Substitutions in an antibody Fv directed at an HK97 gp10 family phage protein

The target is a phage protein of the HK97 gp10 family, from Bacillota: MAIRVNVKMNHAALGRLSNAQKQALEMTTEAVKSDVTLSGTIPKETGELERSAYVDISQISKGKTSIGFDTPYARKLYWHPEYDFRTDKNPNAQGKWMQTYVDGPKKNFAKNAFRKLYRKLTGGVVK

The starting Fv, numbered sequentially along each chain, is: VH: EVQLVESGGGLVQPDGSLRLSCAVSGYSVSDEGIWNWIRQTPGKGLEWVASVYSSGNTNYNPSVKGRITISRDGSKNTFYLQMNSLRAEDTAVYYCAKNDLVDHIPVIDVWGQGTLVTVSS VL: DIQLTQSPSSLSASVGDRVTITCRASKSISSFSDSIFNWYQQKPGRAPKLLIYAALLENSGVPSRFSGSGSGTDFTLTISSLQPEDFATYYCQQRGPSSNTFGQGTKVEIK

A model of the two together, with the target as the first chain:
């Protein structure tokens, strides 16, 4: 794995997550992955980098999920925002394509998605 | 309300070409979304054919790669499936479909009515 | 790459029966997400209709007798009390990053 961005629950003091919390976290992480892949910010020459995006739930019991990009060159492109990325196929192509969710305009995206999904899972009838 | 209407189906000769159209209303084909073609053969299940993302990224089922092209035209609010070198196994009902964002998750939820393509022998 | 195998391929049941349809993915990856897994209902001559998304969540307007469960590679659609309008073909579907896969379908017929 070349690049990894974590989604963590703020309230880890619970010690053990409910199934609804785990499900909401997983769904939230998939929502973030879908939003970034639809945004056109991932560098695109052959599409391989964009296709390599995946959700990792291996540490979900610890309240942590991540989005990974698993190609040989993902690290190189992510950490070199000064590169001249092609924009004829992905008009918003850039380095650090996940940073907007960390400290940019979309910094609240994951929190808002989690709140909505968790409310639906706990307020709706899930069998 | 998003609506999808297929057109362009019909009878076609083997090795021929056909272009299917999906007219989109209630949403711009150029806005964020995933646009799909899915076919259903008689006696068989659903088979995904192709998708085009708002980013312009296209994905194809390996079974049709090299013969089929998906595209969009924002000025006509329409997306297309160009089919070349048609074979008997391409006979199917073709649906166009769009992913909706259900709780921020893209799910195929808006379907057209389907259009029949028959490749004569 | 991922194949979805439904079981059974068809079944006969009476009104009021509990019906269970399973779907198995051919591959499990440690990062496989259940939220990309969906169930569809299709009646003859009609387009498929979304029943369950993200493995568990009922789509708007879907009767409460439909429920989804499962994780990893094994997923289940349950109809708790079969109704006459539920005779249809049911498909599981997985949305991958660059592909979509449907199961082969399960036809539910009146006994």
């Amino acid at each position: 794995m070349a690049i990894r961005v974590n989604v963590k629950m703020n309230h880890a003091a619970l010690g053990r997550l409910s199934n609804a919390q785990k499900q909401a976290l997983e769904m939230t992480t998939e929502a973030v992955k879908s939003d970034v892949t639809l945004s056109g910010t991932i560098p695109k020459e052959t599409g391989e980098l964009e296709r390599s995006a995946y959700v990792d739930i291996s540490q979900i019991s610890k309240g942590k999920t991540s989005i990974g990009f698993d190609t040989p060159y993902a690290r190189k492109l992510y950490w070199h925002p000064e590169y001249d990325f092609r924009t004829d196929k992905n008009p918003n192509a850039q380095g650090k394509w996940m940073q907007t969710y960390v400290d940019g305009p979309k910094k609240n995206f994951a929190k808002n998605a989690f709140r909505k999904l968790y409310r639906k899972l706990t307020g709706g009838v899930v069998k | 309300e998003v609506q999808l209407v297929e057109s362009g189906g019909g009878l076609v000769q083997p090795d021929g070409s056909l272009r299917l159209s999906c007219a989109v209303s209630g949403y711009s084909v150029s806005d964020e979304g995933i646009w799909n073609w899915i076919r259903q053969t008689p006696g068989k299940g659903l088979e995904w054919v192709a998708s085009v993302y708002s980013s312009g990224n296209t994905n194809y089922n390996p079974s049709v790669k090299g013969r089929i092209t998906i595209s969009r035209d924002g000025s006509k609010n329409t997306f297309y499936l160009q089919m070349n070198s048609l074979r008997a196994e391409d006979t199917a009902v073709y649906y166009c479909a769009k992913n909706d964002l259900v709780d921020h998750i893209p799910v195929i939820d808006v379907w057209g009515q389907g259009t029949l393509v028959t490749v004569s022998s | 790459d991922i194949q979805l195998t439904q079981s059974p391929s068809s079944l006969s049941a009476s009104v009021g029966d509990r019906v269970t349809i399973t779907c198995r993915a051919s591959k499990s990856i440690s990062s496989f997400s259940d939220s990309i897994f969906n169930w569809y209902q299709q009646k003859p001559g009609r387009a498929p209709k979304l029943l369950i998304y993200a493995a568990l969540l009922e789509n708007s307007g879907v009767p409460s007798r439909f429920s989804g469960s499962g994780s990893g590679t094994d997923f289940t659609l349950t109809i708790s009390s079969l109704q006459p309008e539920d005779f249809a073909t049911y498909y599981c579907q997985q949305r991958g990053p660059s592909s979509n896969t449907f199961g082969q379908g399960t036809k539910v017929e009146i006994k």

All structures and binding outcomes here are computed predictions, and none has been checked by experiment.

The first mutant, VH H104F, is predicted to bind the target better. In CDR-H3, VH His104 lies against Phe109 and Ala113 of a target helix. Phenylalanine keeps both and extends to target Asn112 and Lys116, so a larger, nonpolar ring seems to suit this largely hydrophobic patch. Elsewhere, VL Phe32 gains contact with target Glu26 and Met27, while VL Leu56 leaves target Gln23 and VL Arg95 loses its hydrogen bond to target Ser34. This mutant becomes the parent.

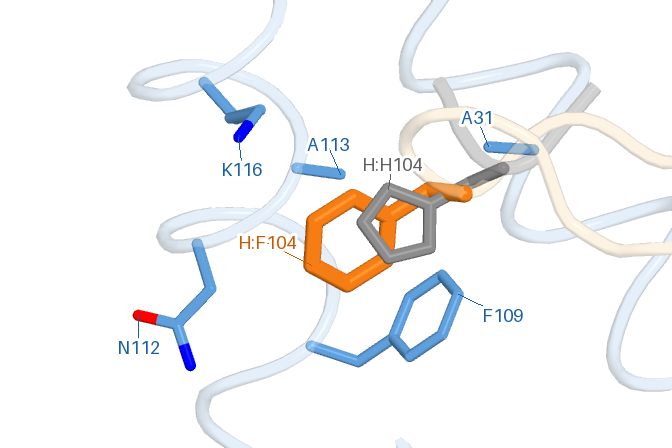
VH H104F beside target Phe109, Asn112, Ala113 and Lys116, with the old side chain gray, the new one orange and target residues blue. Throughout, dashed lines are the polar contacts of just the one model drawn; the discussion ignores those that don't recur across predictions.

When we put VH I105L and VL L57F into that parent, predicted affinity rises. VH Ile105 only grazes target Leu117, whereas leucine, branching farther from the backbone, settles against target Ala31. In CDR-L2, VL Phe57 retains the leucine's contacts with target Met27 and Leu121 and adds Lys120. Both substitutions plausibly fill out the greasy surface between the target's helices, though we cannot divide the credit. Both are carried forward.

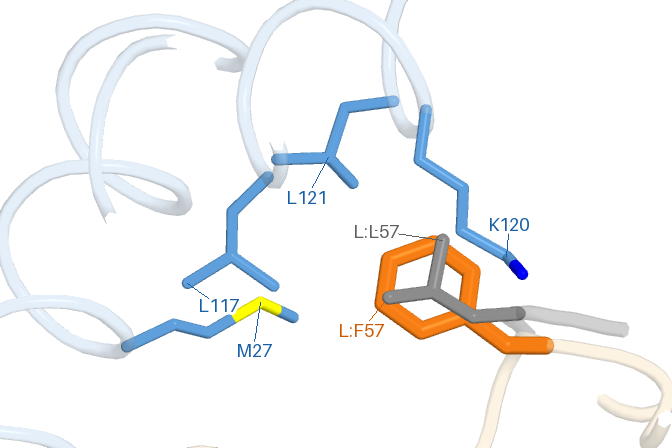
VL L57F with target Met27, Leu117, Lys120 and Leu121.

VH E32H together with VH D103G strengthens binding in the model. VH Glu32, in CDR-H1, holds a negative charge close to target Asp35. Histidine replaces that likely repulsion with hydrogen bonds to the aspartate's side chain and backbone, and rests against target Leu38 and Ser39. Nearby, VH Gly33 and VH Ser54 gain hydrogen bonds to the target backbone at Leu38 and Gly40. Meanwhile, glycine at VH 103 gives up salt bridges to target Lys116 and Lys120. I would guess that the histidine outweighs this loss, but neither substitution is tested alone. The pair goes into the parent.

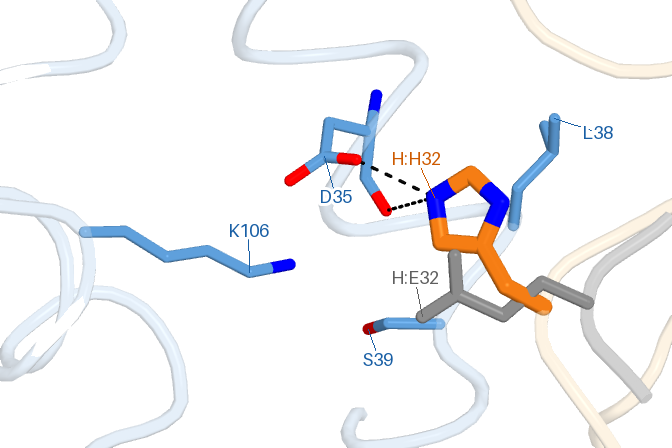
VH E32H with target Asp35, Leu38 and Ser39.

Adding VH N59Y should make binding about the same. VH Asn59, in CDR-H2, hydrogen-bonds to target Arg51, and tyrosine lies against that arginine instead, while VH Tyr53 loses its contact with target Thr37. It looks like an even trade of a polar contact for packing, and we keep the parent.

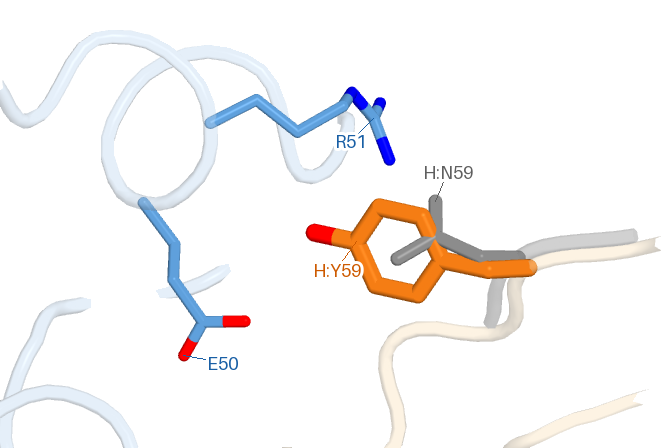
VH N59Y near target Glu50 and Arg51.

Computed against the parent, the combination of VH G103Q, VH F104W, VL S33G and VL F57Y is strongly negative for binding. The model cannot place this mutant reliably, so we have only the old contacts to reason from. Tryptophan may be too large for the site at target Phe109 and Ala113, and tyrosine could bring a hydroxyl up against target Met27 and Leu121. VL Ser33 also has hydrogen bonds to target Glu26 at stake, whereas VH Gly103 has little contact to lose. No single cause can be picked out, and the parent stands.

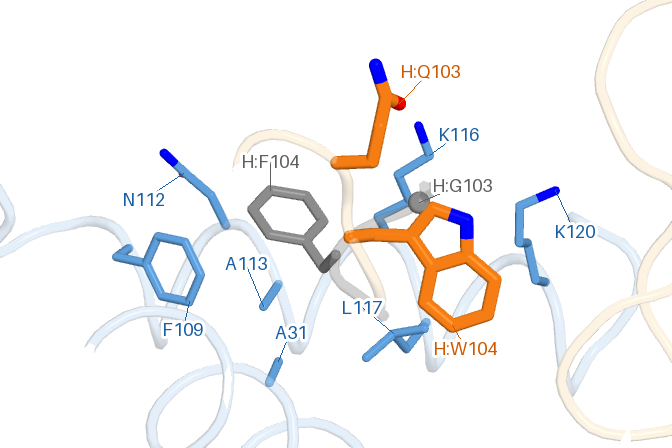
VH F104W and G103Q laid onto the parent's pose, with target Phe109, Ala113, Lys116 and Lys120.

With VH H32E, VH P106L, VL S31K and VL S33G, affinity will probably decrease sharply. Here too no dependable complex emerges. In the parent, VH His32 bonds to target Asp35, VH Pro106 sits against target Ser34, and both VL serines bond to target Glu26. Restoring the acid near Asp35, freeing a proline-constrained loop and removing two hydroxyls could each contribute. None is kept.

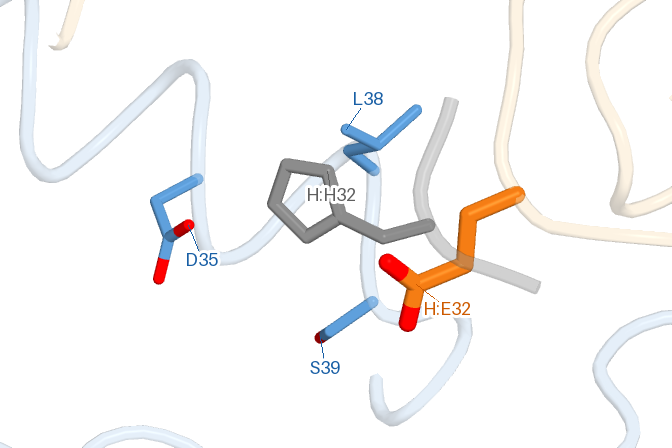
VH H32E with target Asp35, Leu38 and Ser39.

The framework substitution VL Y53E is predicted to make the Fv bind far worse. VL Tyr53 only brushes target Lys120 in the parent, and one might expect glutamate to pair with that lysine, yet the mutant has no trustworthy docking. The contacts do not explain so large an effect. Perhaps the ring supports the neighboring loops in a way that a charged side chain cannot. The tyrosine stays.

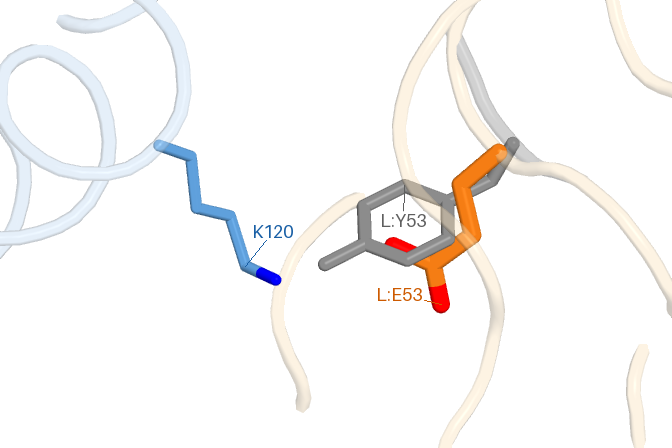
VL Y53E laid onto the parent's pose, with target Lys120.

When VH L101F and VL S35A go in, modelled affinity falls steeply. VH Leu101, in CDR-H3, fits among target Asp35, Leu38 and Phe109. Phenylalanine touches Ser34, Asp35 and Leu38 but loses Phe109, and in CDR-H2, VH Asn57 and VH Thr58 lose their hydrogen bonds to target Arg51. VL 35 has no lasting target contact as either serine or alanine, so suspicion falls on the ring, which may fit this space poorly. The parent is unchanged.

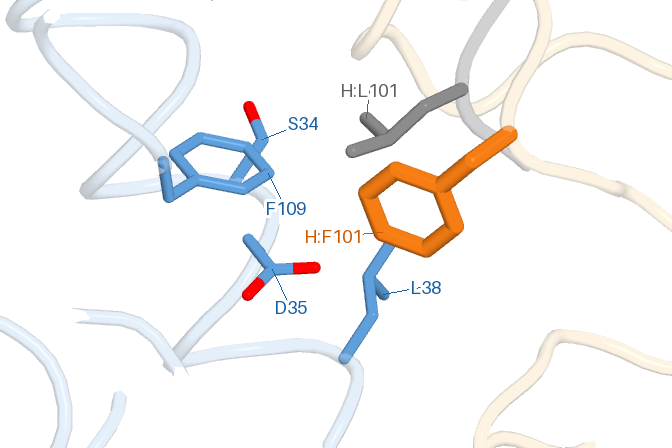
VH L101F with target Ser34, Asp35, Leu38 and Phe109.

VH S55T paired with VH L101F greatly weakens predicted binding. The Fv shifts on the target, and VH Phe101 keeps only Leu38. The hydrogen bond from VH Ser55 to target Glu50 is gone, with threonine merely skimming the region around Leu38 to Gly40. The bonds from VH His32, Gly33 and Ser54 to the target disappear too. Both mutants with VH Phe101 lose target Phe109 and fare badly, which points toward leucine here, although each carries a second substitution. We again keep the parent.

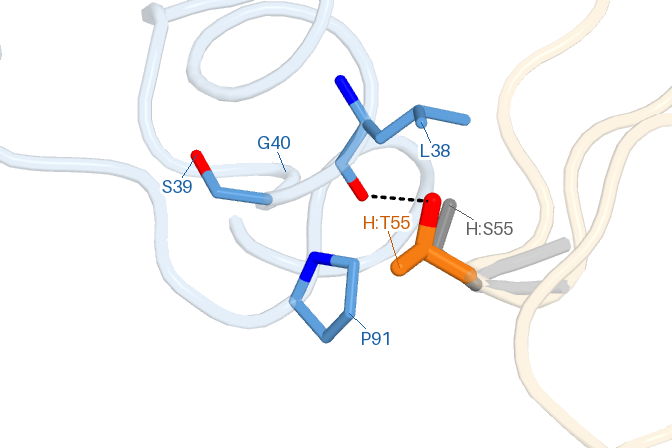
VH S55T with target Leu38, Ser39 and Gly40, the parent laid onto the mutant's pose.

Adding VH S30N, VH G103D, VH V107A and VL E58L should make binding tighter. VH Asp103 restores the salt bridges to target Lys116 and Lys120, now with VH His32 also in place. None of the other three new side chains holds a steady contact with the target, though VH Leu105 gains target Met27 and VL Ser31 loses its bond to target Glu26. Charge pairing is the most evident explanation, but indirect effects of the others cannot be excluded. All four enter the parent.

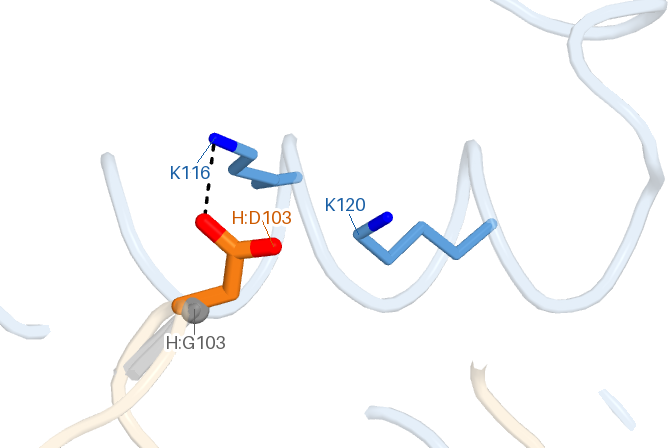
VH G103D with target Lys116 and Lys120.

Compared with this parent, VH L105V computes as negative for binding. VH Leu105 by now touches target Met27, Ala31 and Leu117, while the shorter valine only just reaches Met27 and Leu117. Isoleucine also made scant contact here, so the site appears to want leucine's reach and shape over a beta-branched side chain. Leucine is retained.

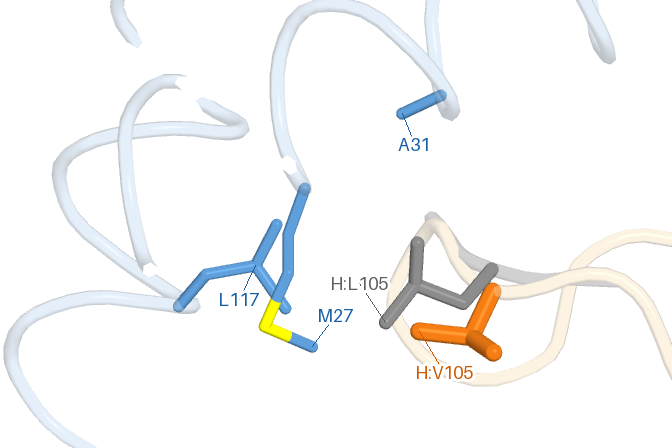
VH L105V with target Met27, Ala31 and Leu117.

With VH G33F, Y53Q, N57H and D103W, affinity will probably drop a long way. The model finds no convincing placement. In the parent, VH Gly33 bonds backbone to backbone with target Leu38, an approach that a phenyl ring could obstruct. Tryptophan cannot form the salt bridges of VH Asp103, and histidine may not reproduce the bond from VH Asn57 to target Glu50. VH Tyr53 has only a glancing contact with target Thr37. The causes cannot be separated, and the set is dropped.

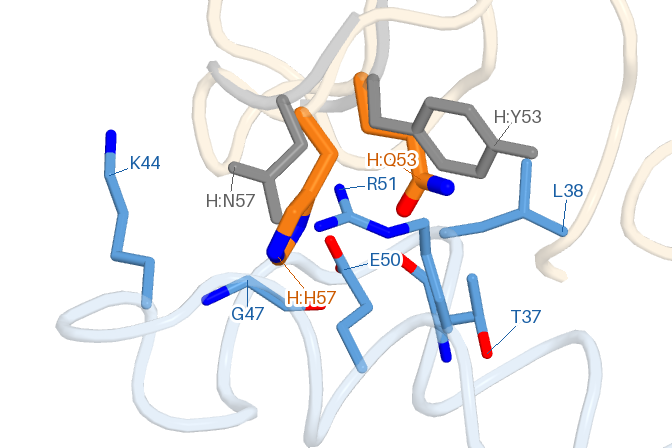
VH N57H and Y53Q laid onto the parent's pose, with target Thr37, Leu38, Glu50 and Arg51.

VH D31G, VH H32E, VH G33S and VL S33G together make the Fv bind worse in the prediction. VH Glu32 still touches target Leu38 and Ser39, but like charges replace the hydrogen bond to Asp35. VH Ser33 lacks the glycine's backbone bond to Leu38, and VH Ser54 loses its bond to target Gly40. VL Gly33 gives up a hydrogen bond to target Glu30 and most of the contact with Val55, while VH Asp31 had little contact to begin with. This fits a preference for histidine at VH 32, though both reversions to glutamate come with VL S33G and other substitutions. The parent remains.

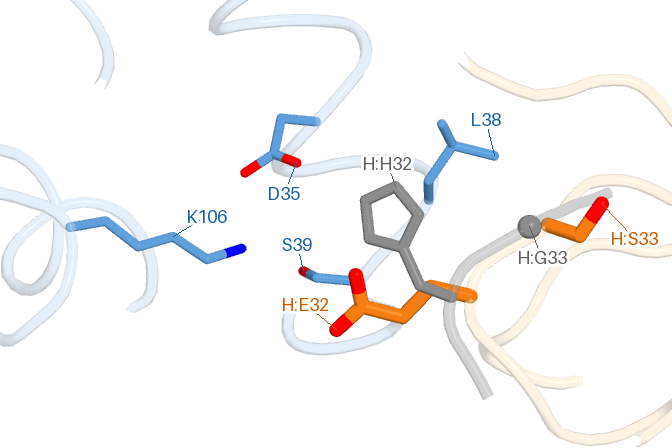
VH H32E and G33S with target Asp35, Leu38 and Ser39.

When we introduce VH F104L and VL F57M, expected affinity falls. VH Leu104 keeps target Phe109, Ala113 and Lys116 but misses Asn112, and VH Leu101 loses Phe109. VL Met57 touches the same target residues as the phenylalanine, while the contacts of CDR-L1 rearrange. Both replacements are hydrophobic, so the broad, rigid face of a ring probably matters at one or both positions. The phenylalanines stay.

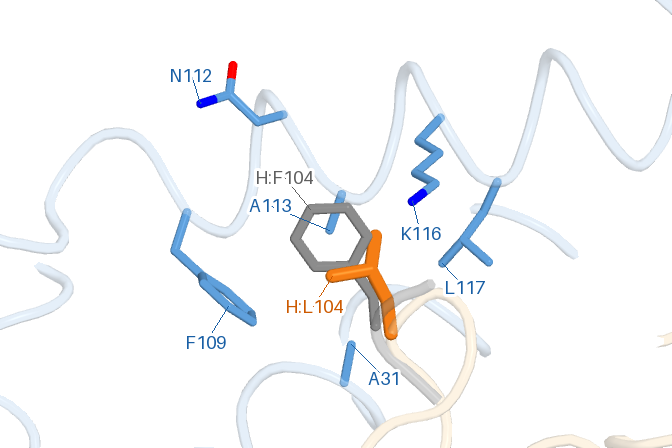
VH F104L with target Phe109, Asn112, Ala113 and Lys116.

VH S55D with VH F104H severely weakens computed binding. No reliable pose is obtained. In the parent, VH Ser55 bonds to target Glu50 and, through its backbone, to Lys44, so aspartate would set one acid beside another. Histidine at VH 104 undoes the earlier gain, but the starting Fv docks with it, which suggests that the aspartate adds a penalty of its own. Neither is kept.

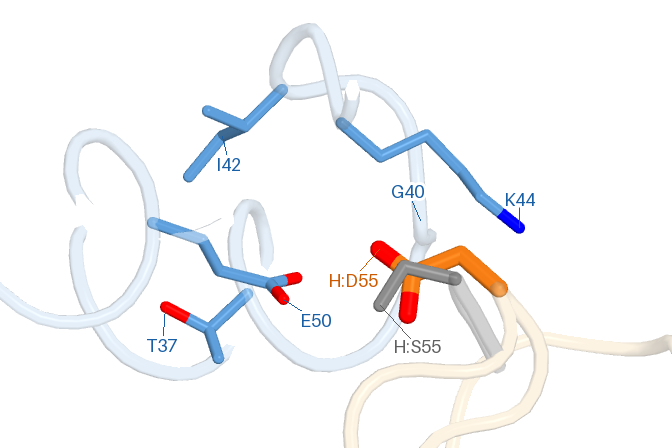
VH S55D laid onto the parent's pose, with target Gly40, Lys44 and Glu50.

The best design is therefore the last parent, carrying VH S30N, E32H, H104F, I105L and V107A with VL L57F and E58L. It is predicted to bind far better than the starting Fv, although confidence in its modelled interface is only moderate.

Its sequence is: VH: EVQLVESGGGLVQPDGSLRLSCAVSGYSVNDHGIWNWIRQTPGKGLEWVASVYSSGNTNYNPSVKGRITISRDGSKNTFYLQMNSLRAEDTAVYYCAKNDLVDFLPAIDVWGQGTLVTVSS VL: DIQLTQSPSSLSASVGDRVTITCRASKSISSFSDSIFNWYQQKPGRAPKLLIYAALFLNSGVPSRFSGSGSGTDFTLTISSLQPEDFATYYCQQRGPSSNTFGQGTKVEIK

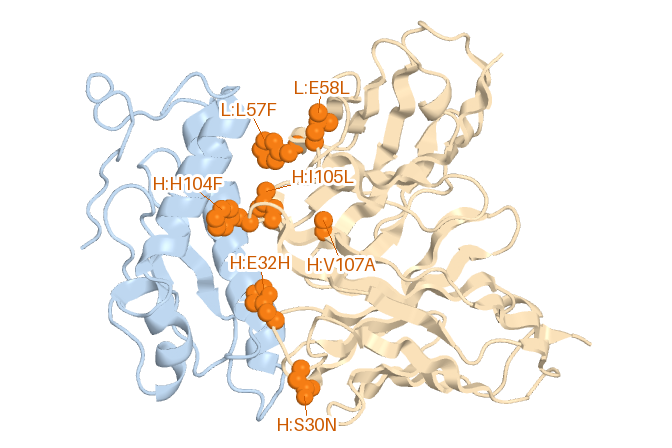
The final complex, with the target pale blue, the Fv pale orange and side chains that differ from the start as orange spheres.

For this target, the predictions favor well-fitted nonpolar side chains across its helices: phenylalanine at VH 104 against Phe109 and Ala113, leucine at VH 105 against Met27, Ala31 and Leu117, leucine at VH 101 between Leu38 and Phe109, and phenylalanine at VL 57 against Met27 and Leu121. Around these they favor complementary polar groups, with histidine at VH 32 for target Asp35, aspartate at VH 103 for Lys116 and Lys120, serine and asparagine at VH 55 and 57 for Glu50, and serine at VL 33 for Glu30. Glycine at VH 33 appears to allow the close backbone approach to target Leu38.

The predictions argue against acids facing target Asp35 or Glu50, and against extra bulk at VH 33 or 101, though that evidence comes from combined substitutions. The single substitutions speak more directly: keep a phenyl ring at VH 104, do not shorten VH Leu105, and do not trade VL Tyr53 for an acid, however inviting the nearby lysine looks.